Biochemist: How does a minibinder cover a strip of nonpolar helical side chains with charged residues along its edges? That is the problem posed by the exodeoxyribonuclease 7 small subunit from Synergistota.

The target is: MKFSEKMAEIETIVGRLEKEALPLEEALALFEKGVARIRECQAYLREAKQKVALLSSEGKEVLFPDGAVKEGDGE

The starting binder is: FDEEMEEILRQFEGVTDPRGRRLGARIEEIYQIAKLELDAIRLKKNIVRILIASGSPRRRRELRRLLRELSAEARRVKREALAEARATAALRHQ

Backbone model:
Amino acid sequence: MKFSEKMAEIETIVGRLEKEALPLEEALALFEKGVARIRECQAYLREAKQKVALLSSEGKEVLFPDGAVKEGDGE
Amino acid sequence: FDEEMEEILRQFEGVTDPRGRRLGARIEEIYQIAKLELDAIRLKKNIVRILIASGSPRRRRELRRLLRELSAEARRVKREALAEARATAALRHQ
């Protein structure tokens, strides 16, 4: 699943929690899923940052891995 | 927040020089990191609101304090991300 798709899923989960009067059990299940997706995205960005830092120390500059610019999609 | 970050990123639309593209990419990274942090805060706030509403009266005052603290943290994340994005955009003129 692409980074931008994970970000969109997180927003969907957050939106449901904000808009719907969910029972506690269901809300916790969505919370747990949202946390897992956030952690995946954070790990993705950390790995990309490590690659950029390594390549910069070798005198090269590297843009974000794929998907990092997909938020907003038309840009 | 999103409007302000997108306005900064629009300054880098269609940029073709390597330095300008690198700076725009860094700003996009700042934005994505902040969005993830803000979404985590939003998730936490929603669970806290449910606990307040679901009849946990013994801890209602502390849960409301936690909501205020989470809101303050969100404001700090936004402020810091904007400051870093603006500082990064300013490097274009060096």
């Amino acid at each position: 699943m692409k980074f931008s798709e994970k970000m969109a899923e997180i927003e969907t989960i957050v939106g449901r929690l904000e808009k719907e009067a969910l029972p506690l059990e269901e809300a916790l299940a969505l919370f747990e899923k949202g946390v897992a997706r956030i952690r995946e995205c954070q790990a993705y960005l950390r790995e990309a940052k490590q690659k950029v830092a390594l390549l910069s120390s070798e005198g090269k500059e590297v843009l974000f891995p794929d998907g990092a610019v997909k938020e907003g999609d038309g840009e | 927040f999103d409007e302000e970050m997108e306005e900064i990123l629009r300054q880098f639309e269609g940029v073709t020089d390597p330095r300008g593209r690198r700076l725009g990419a860094r700003i996009e990274e700042i934005y994505q990191i902040a969005k993830l942090e803000l979404d985590a805060i939003r998730l936490k706030k929603n669970i806290v609101r449910i606990l307040i509403a679901s009849g946990s009266p013994r801890r209602r005052r502390e849960l409301r304090r936690l909501l205020r603290e989470l809101s303050a943290e969100a404001r700090r994340v936004k402020r810091e991300a904007l400051a870093e994005a603006r500082a990064t955009a300013a490097l274009r003129h060096q």

Structural biologist: The structures and binding effects are all computed, and none of these binders has been made or assayed. Each design is compared with the baseline, the best so far.

Biochemist: Binder L36, in helix 2, rests against target M7, I38, C41 and Q42. What does L36V do?

Structural biologist: Predicted affinity decreases sharply. Valine keeps three of those partners but loses target I38, probably because it is too short to reach. Leucine stays.

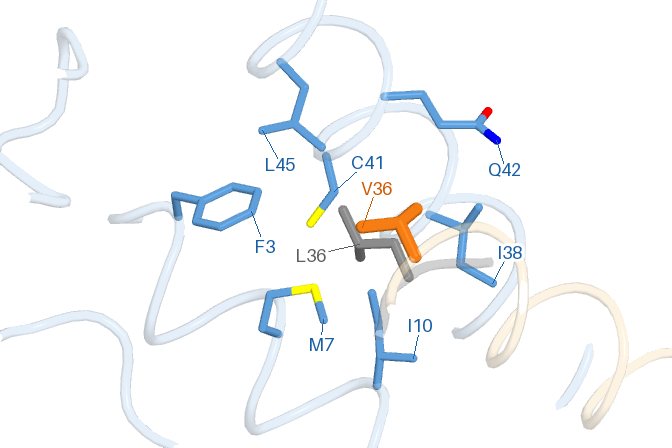
Binder L36V near target M7, I38, C41 and Q42, with the old side chain gray, the new one orange and target residues blue. These views use one predicted model apiece and draw its polar contacts as dashes; the text counts only contacts that most of the models share.

Biochemist: Binder E6, in helix 1, lies near the like charge of target E75. What about E6D?

Structural biologist: Predicted binding is essentially unchanged, so the baseline stands. Aspartate makes no lasting target contact, suggesting a peripheral position.

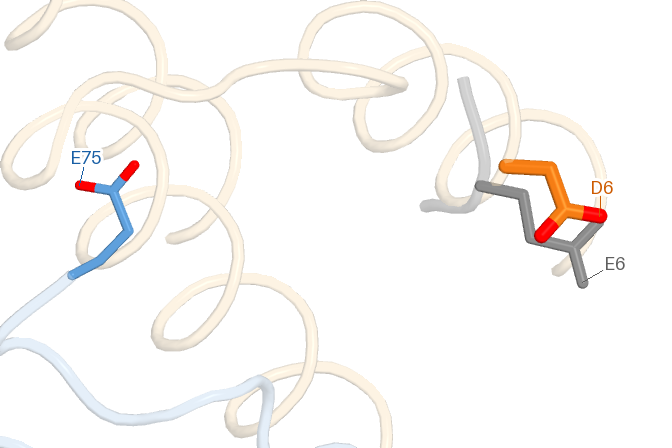
Binder E6D with target E75.

Biochemist: And L36Y, replacing the leucine beside target M7 and I38?

Structural biologist: That design is predicted to bind far more weakly and is set aside. It cannot be placed reliably on the target, so crowding by the ring is only a possible explanation.

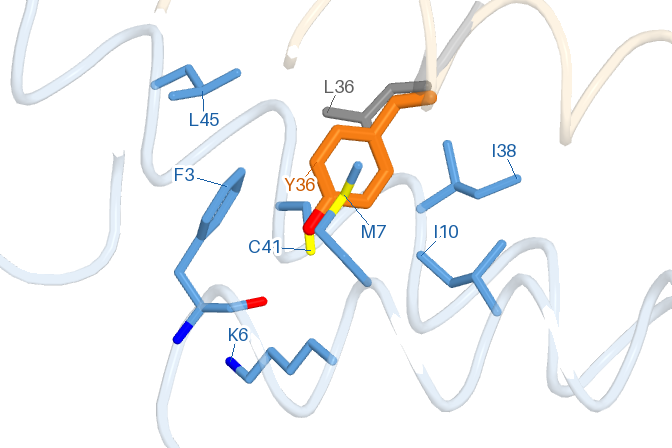
Binder L36Y overlaid on the baseline pose, near target M7, I38 and C41.

Biochemist: Binder K35, in helix 2, leans on target M7. How does K35E fare?

Structural biologist: The modelled interaction gets weaker, so lysine remains. The binder shifts, and glutamate only grazes M7. Its shorter, acidic chain may offer methionine less nonpolar surface.

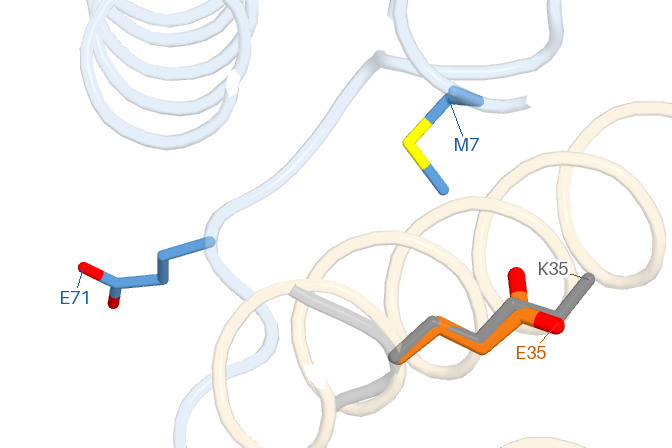
Binder K35E with target M7 and E71.

Biochemist: What if E6V removes the binder's charge near target E75 altogether?

Structural biologist: Predicted affinity holds level, and the baseline is retained. Valine also finds no steady partner, so that repulsion probably costs little.

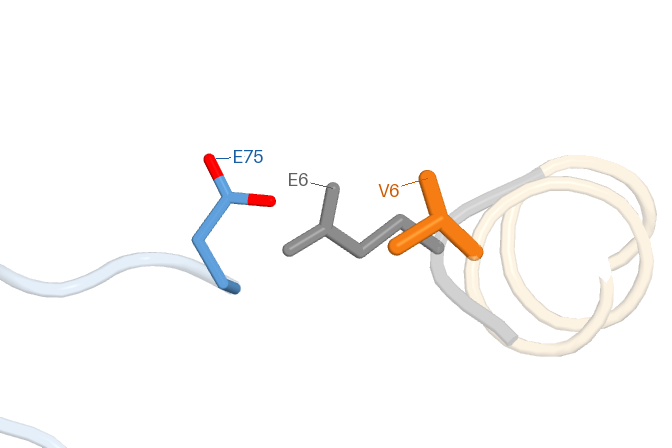
Binder E6V with target E75.

Biochemist: Take K35Y with L43Y. The lysine touches target M7, while the leucine, further along helix 2, meets target V14, F31, G34 and V35.

Structural biologist: The pair is predicted to destabilize the complex greatly, and neither is kept. No dependable pose emerges. Tyrosine might be too large opposite target G34, but the two effects cannot be separated.

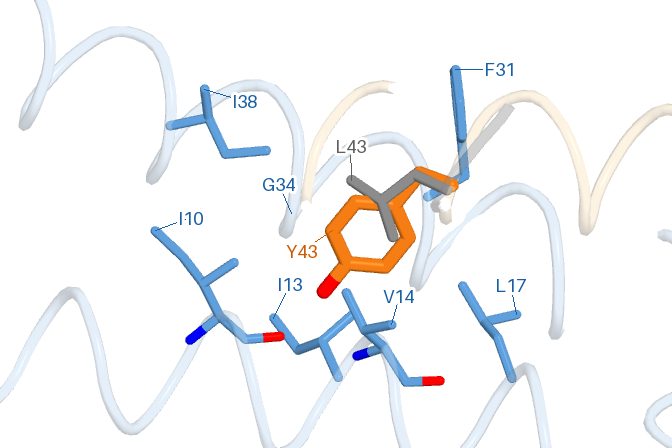
Binder L43Y overlaid on the baseline pose, near target V14, F31 and G34.

Biochemist: Binder D39, in helix 2, touches target I10 and sits near acidic E11. What happens with D39Y?

Structural biologist: It is predicted to bind more tightly and becomes the baseline. Tyrosine spreads over target I10, E11, V14 and I38, plausibly burying more surface while removing a repulsion. Binder N46 gains a hydrogen bond to the backbone of target L17 but leaves E18, and binder R42 loses its salt bridge to target E11.

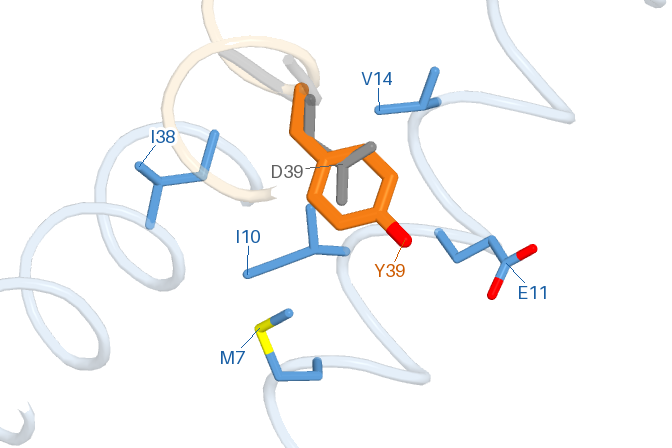
Binder D39Y among target I10, E11, V14 and I38.

Biochemist: How about L36K with R42E? The leucine sits by target M7 and I38, and the arginine touches target V14 and forms a salt bridge with E18.

Structural biologist: Predicted affinity decreases steeply, and both are dropped. The pose is uncertain. Burying a lysine or setting glutamate against target E18 could each be costly.

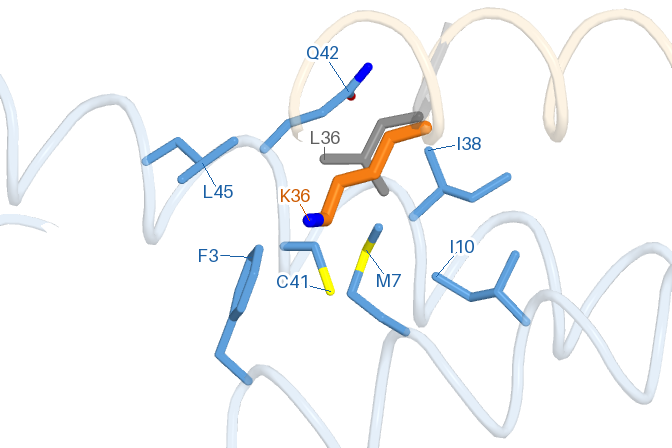
Binder L36K overlaid on the baseline pose, near target M7, I38 and C41.

Biochemist: Binder N46, in helix 2, rests on target L17 and hydrogen-bonds to its backbone. What does N46A do?

Structural biologist: It is predicted to strengthen binding and joins D39Y in the baseline. Alanine keeps the L17 contact without the hydrogen bond, and binder K44 now meets target F31. Perhaps that bond does not repay the cost of stripping water from asparagine.

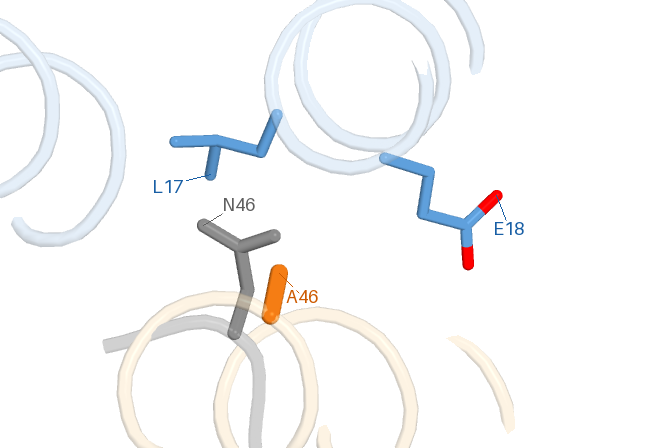
Binder N46A beside target L17 and E18.

Biochemist: Consider A25L with A40Q, both in helix 2. The first alanine has no steady partner, and the second just brushes target I38.

Structural biologist: The modelled interaction is about as strong as before, and neither carries forward. Leucine only skims target F64 and P65, and glutamine target I38 and Q42, probably too lightly to matter.

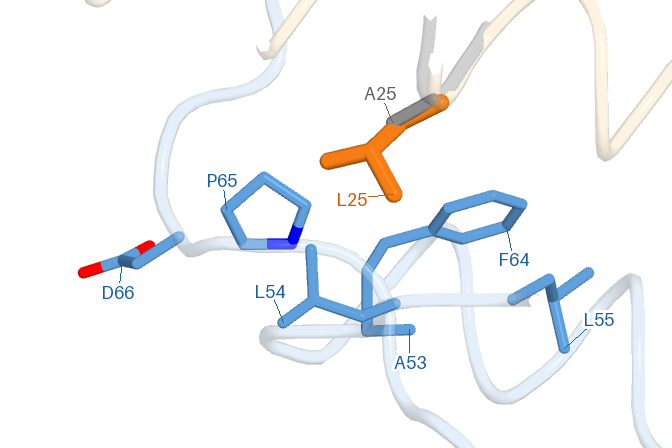
Binder A25L near target F64 and P65.

Biochemist: And Y31N with I47Y, on the same helix? Binder Y31 has no lasting contact, whereas I47 lies against target A27, L28 and F31.

Structural biologist: Together they are predicted to weaken binding, so the baseline holds. Asparagine stays unengaged and the new tyrosine keeps isoleucine's partners, but the binder shifts. Among other rearrangements, binder L51 leaves target L24, and binder Y39 trades target I38 for M7. The larger ring may displace the helix, though neither replacement is isolated.

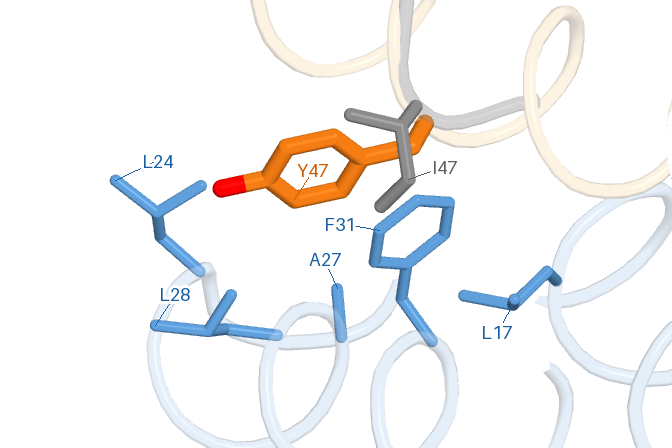
Binder I47Y with target L24, A27, L28 and F31.

Biochemist: Binder I33, in helix 2, scarcely reaches target L45. What comes of I33E?

Structural biologist: Predicted affinity hardly moves, so isoleucine stays in the baseline. Glutamate forms a salt bridge with target K49, which may only offset the cost of partly dehydrating both charges.

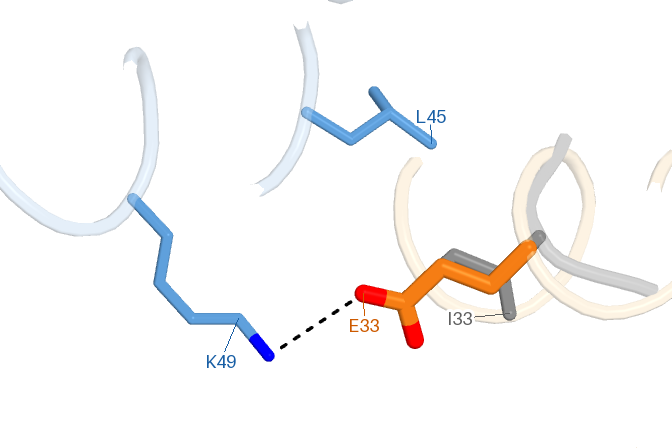
Binder I33E beside target L45 and K49.

Biochemist: What about E29I together with I33E? Binder I33 grazes target L45, and binder E29, a turn away, grazes target L45 and K49.

Structural biologist: This pair is predicted to stabilize the complex, and both enter the baseline. Binder I29 settles against target A48, K49 and F64, while binder E33 touches target L45 and forms the K49 salt bridge. Binder R21, R22 and Q32 gain target E61, S56 and L45, respectively, although binder Y39 and L43 lose target I38 and V35. Since I33E alone changes little, E29I seems necessary for the gain, through nonpolar packing or cooperation with the new glutamate.

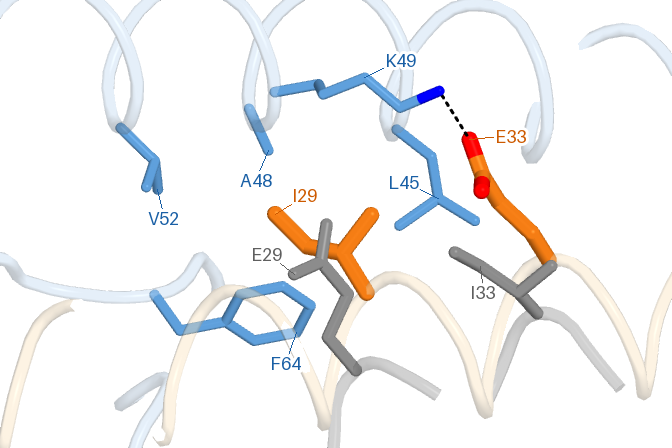
Binder E29I and I33E with target L45, A48, K49 and F64.

Biochemist: Binder E37, also in helix 2, has no steady target partner. How does E37N compare?

Structural biologist: Predicted binding is much the same, and glutamate is retained. Asparagine merely brushes target Q42, so this position probably lies at the rim.

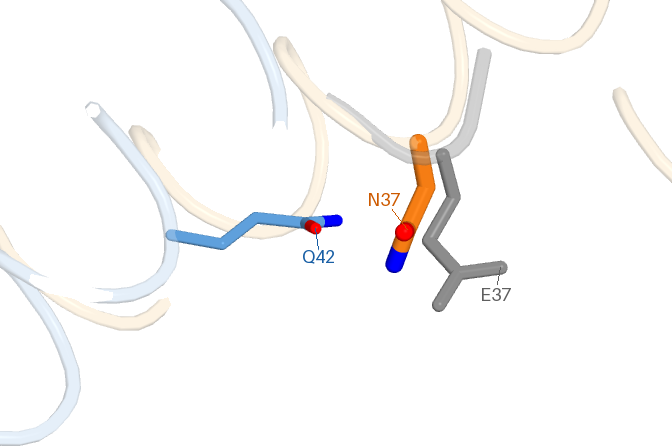
Binder E37N near target Q42.

Biochemist: Suppose E33W accompanies L36W. The glutamate engages target L45 and K49, and the leucine target M7, I38, C41 and Q42.

Structural biologist: The modelled interaction gets much weaker, and neither is adopted. Binder W33 touches target Q42, L45, R46 and K49 without the salt bridge, while binder W36 gains target F3 and L45 but loses I38. The pose shifts, and binder R21, I29 and K35 each lose a contact. The rings may prop the helices apart, though their shares are unknown.

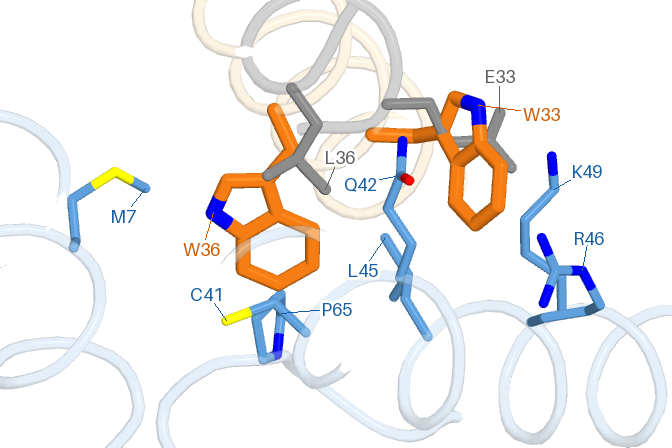
Binder L36W and E33W with target M7, C41, Q42, L45 and K49.

Biochemist: And K35V, at the binder lysine resting on target M7?

Structural biologist: There is no appreciable change in predicted affinity, so the baseline stays. Valine preserves that contact, suggesting that nonpolar surface matters more here than positive charge. Elsewhere, binder Y39 loses target M7, and binder E6 gains a salt bridge to target K70.

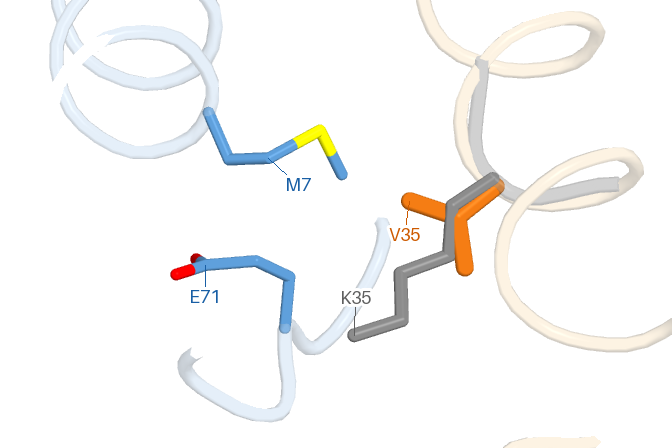
Binder K35V with target M7 and E71.

Biochemist: Which design ranks highest overall?

Structural biologist: The one carrying E29I, I33E, D39Y and N46A. It is predicted to bind far more tightly than the start, with a confidently modelled interface.

Its sequence is: FDEEMEEILRQFEGVTDPRGRRLGARIEIIYQEAKLELYAIRLKKAIVRILIASGSPRRRRELRRLLRELSAEARRVKREALAEARATAALRHQ

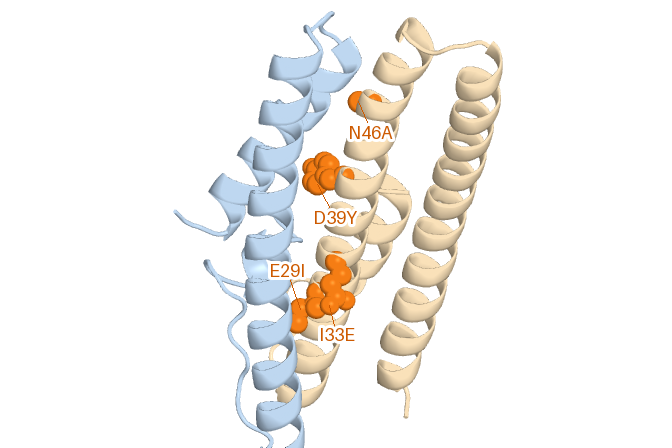
The whole final complex, with the target pale blue, the binder pale orange and the side chains from E29I, I33E, D39Y and N46A as orange spheres.

Biochemist: So what does this target want from a binder?

Structural biologist: The predictions favor one helix with a closely fitted, largely nonpolar face. Binder L36 sits against target M7, I38 and C41, where leucine outranks both valine and tyrosine. Binder Y39 lays a ring over target I10 and V14, and the binder's small A46 suits target L17. Binder L43 and I47 bring aliphatic chains to target F31, while binder position 35 accepts lysine or valine against target M7.

Toward the helix's start, the predictions favor binder I29 against target F64, combined with binder E33 opposite target K49. Binder R21 and R42 supply matching charges for target E61 and E18, though an added salt bridge alone need not help.

They disfavor acidic residues at binder positions 35 and 39. Lysine or tryptophan at 36, tryptophan at 33, glutamate at 42 and tyrosine at 43 or 47 also look risky, although that evidence comes only from paired replacements.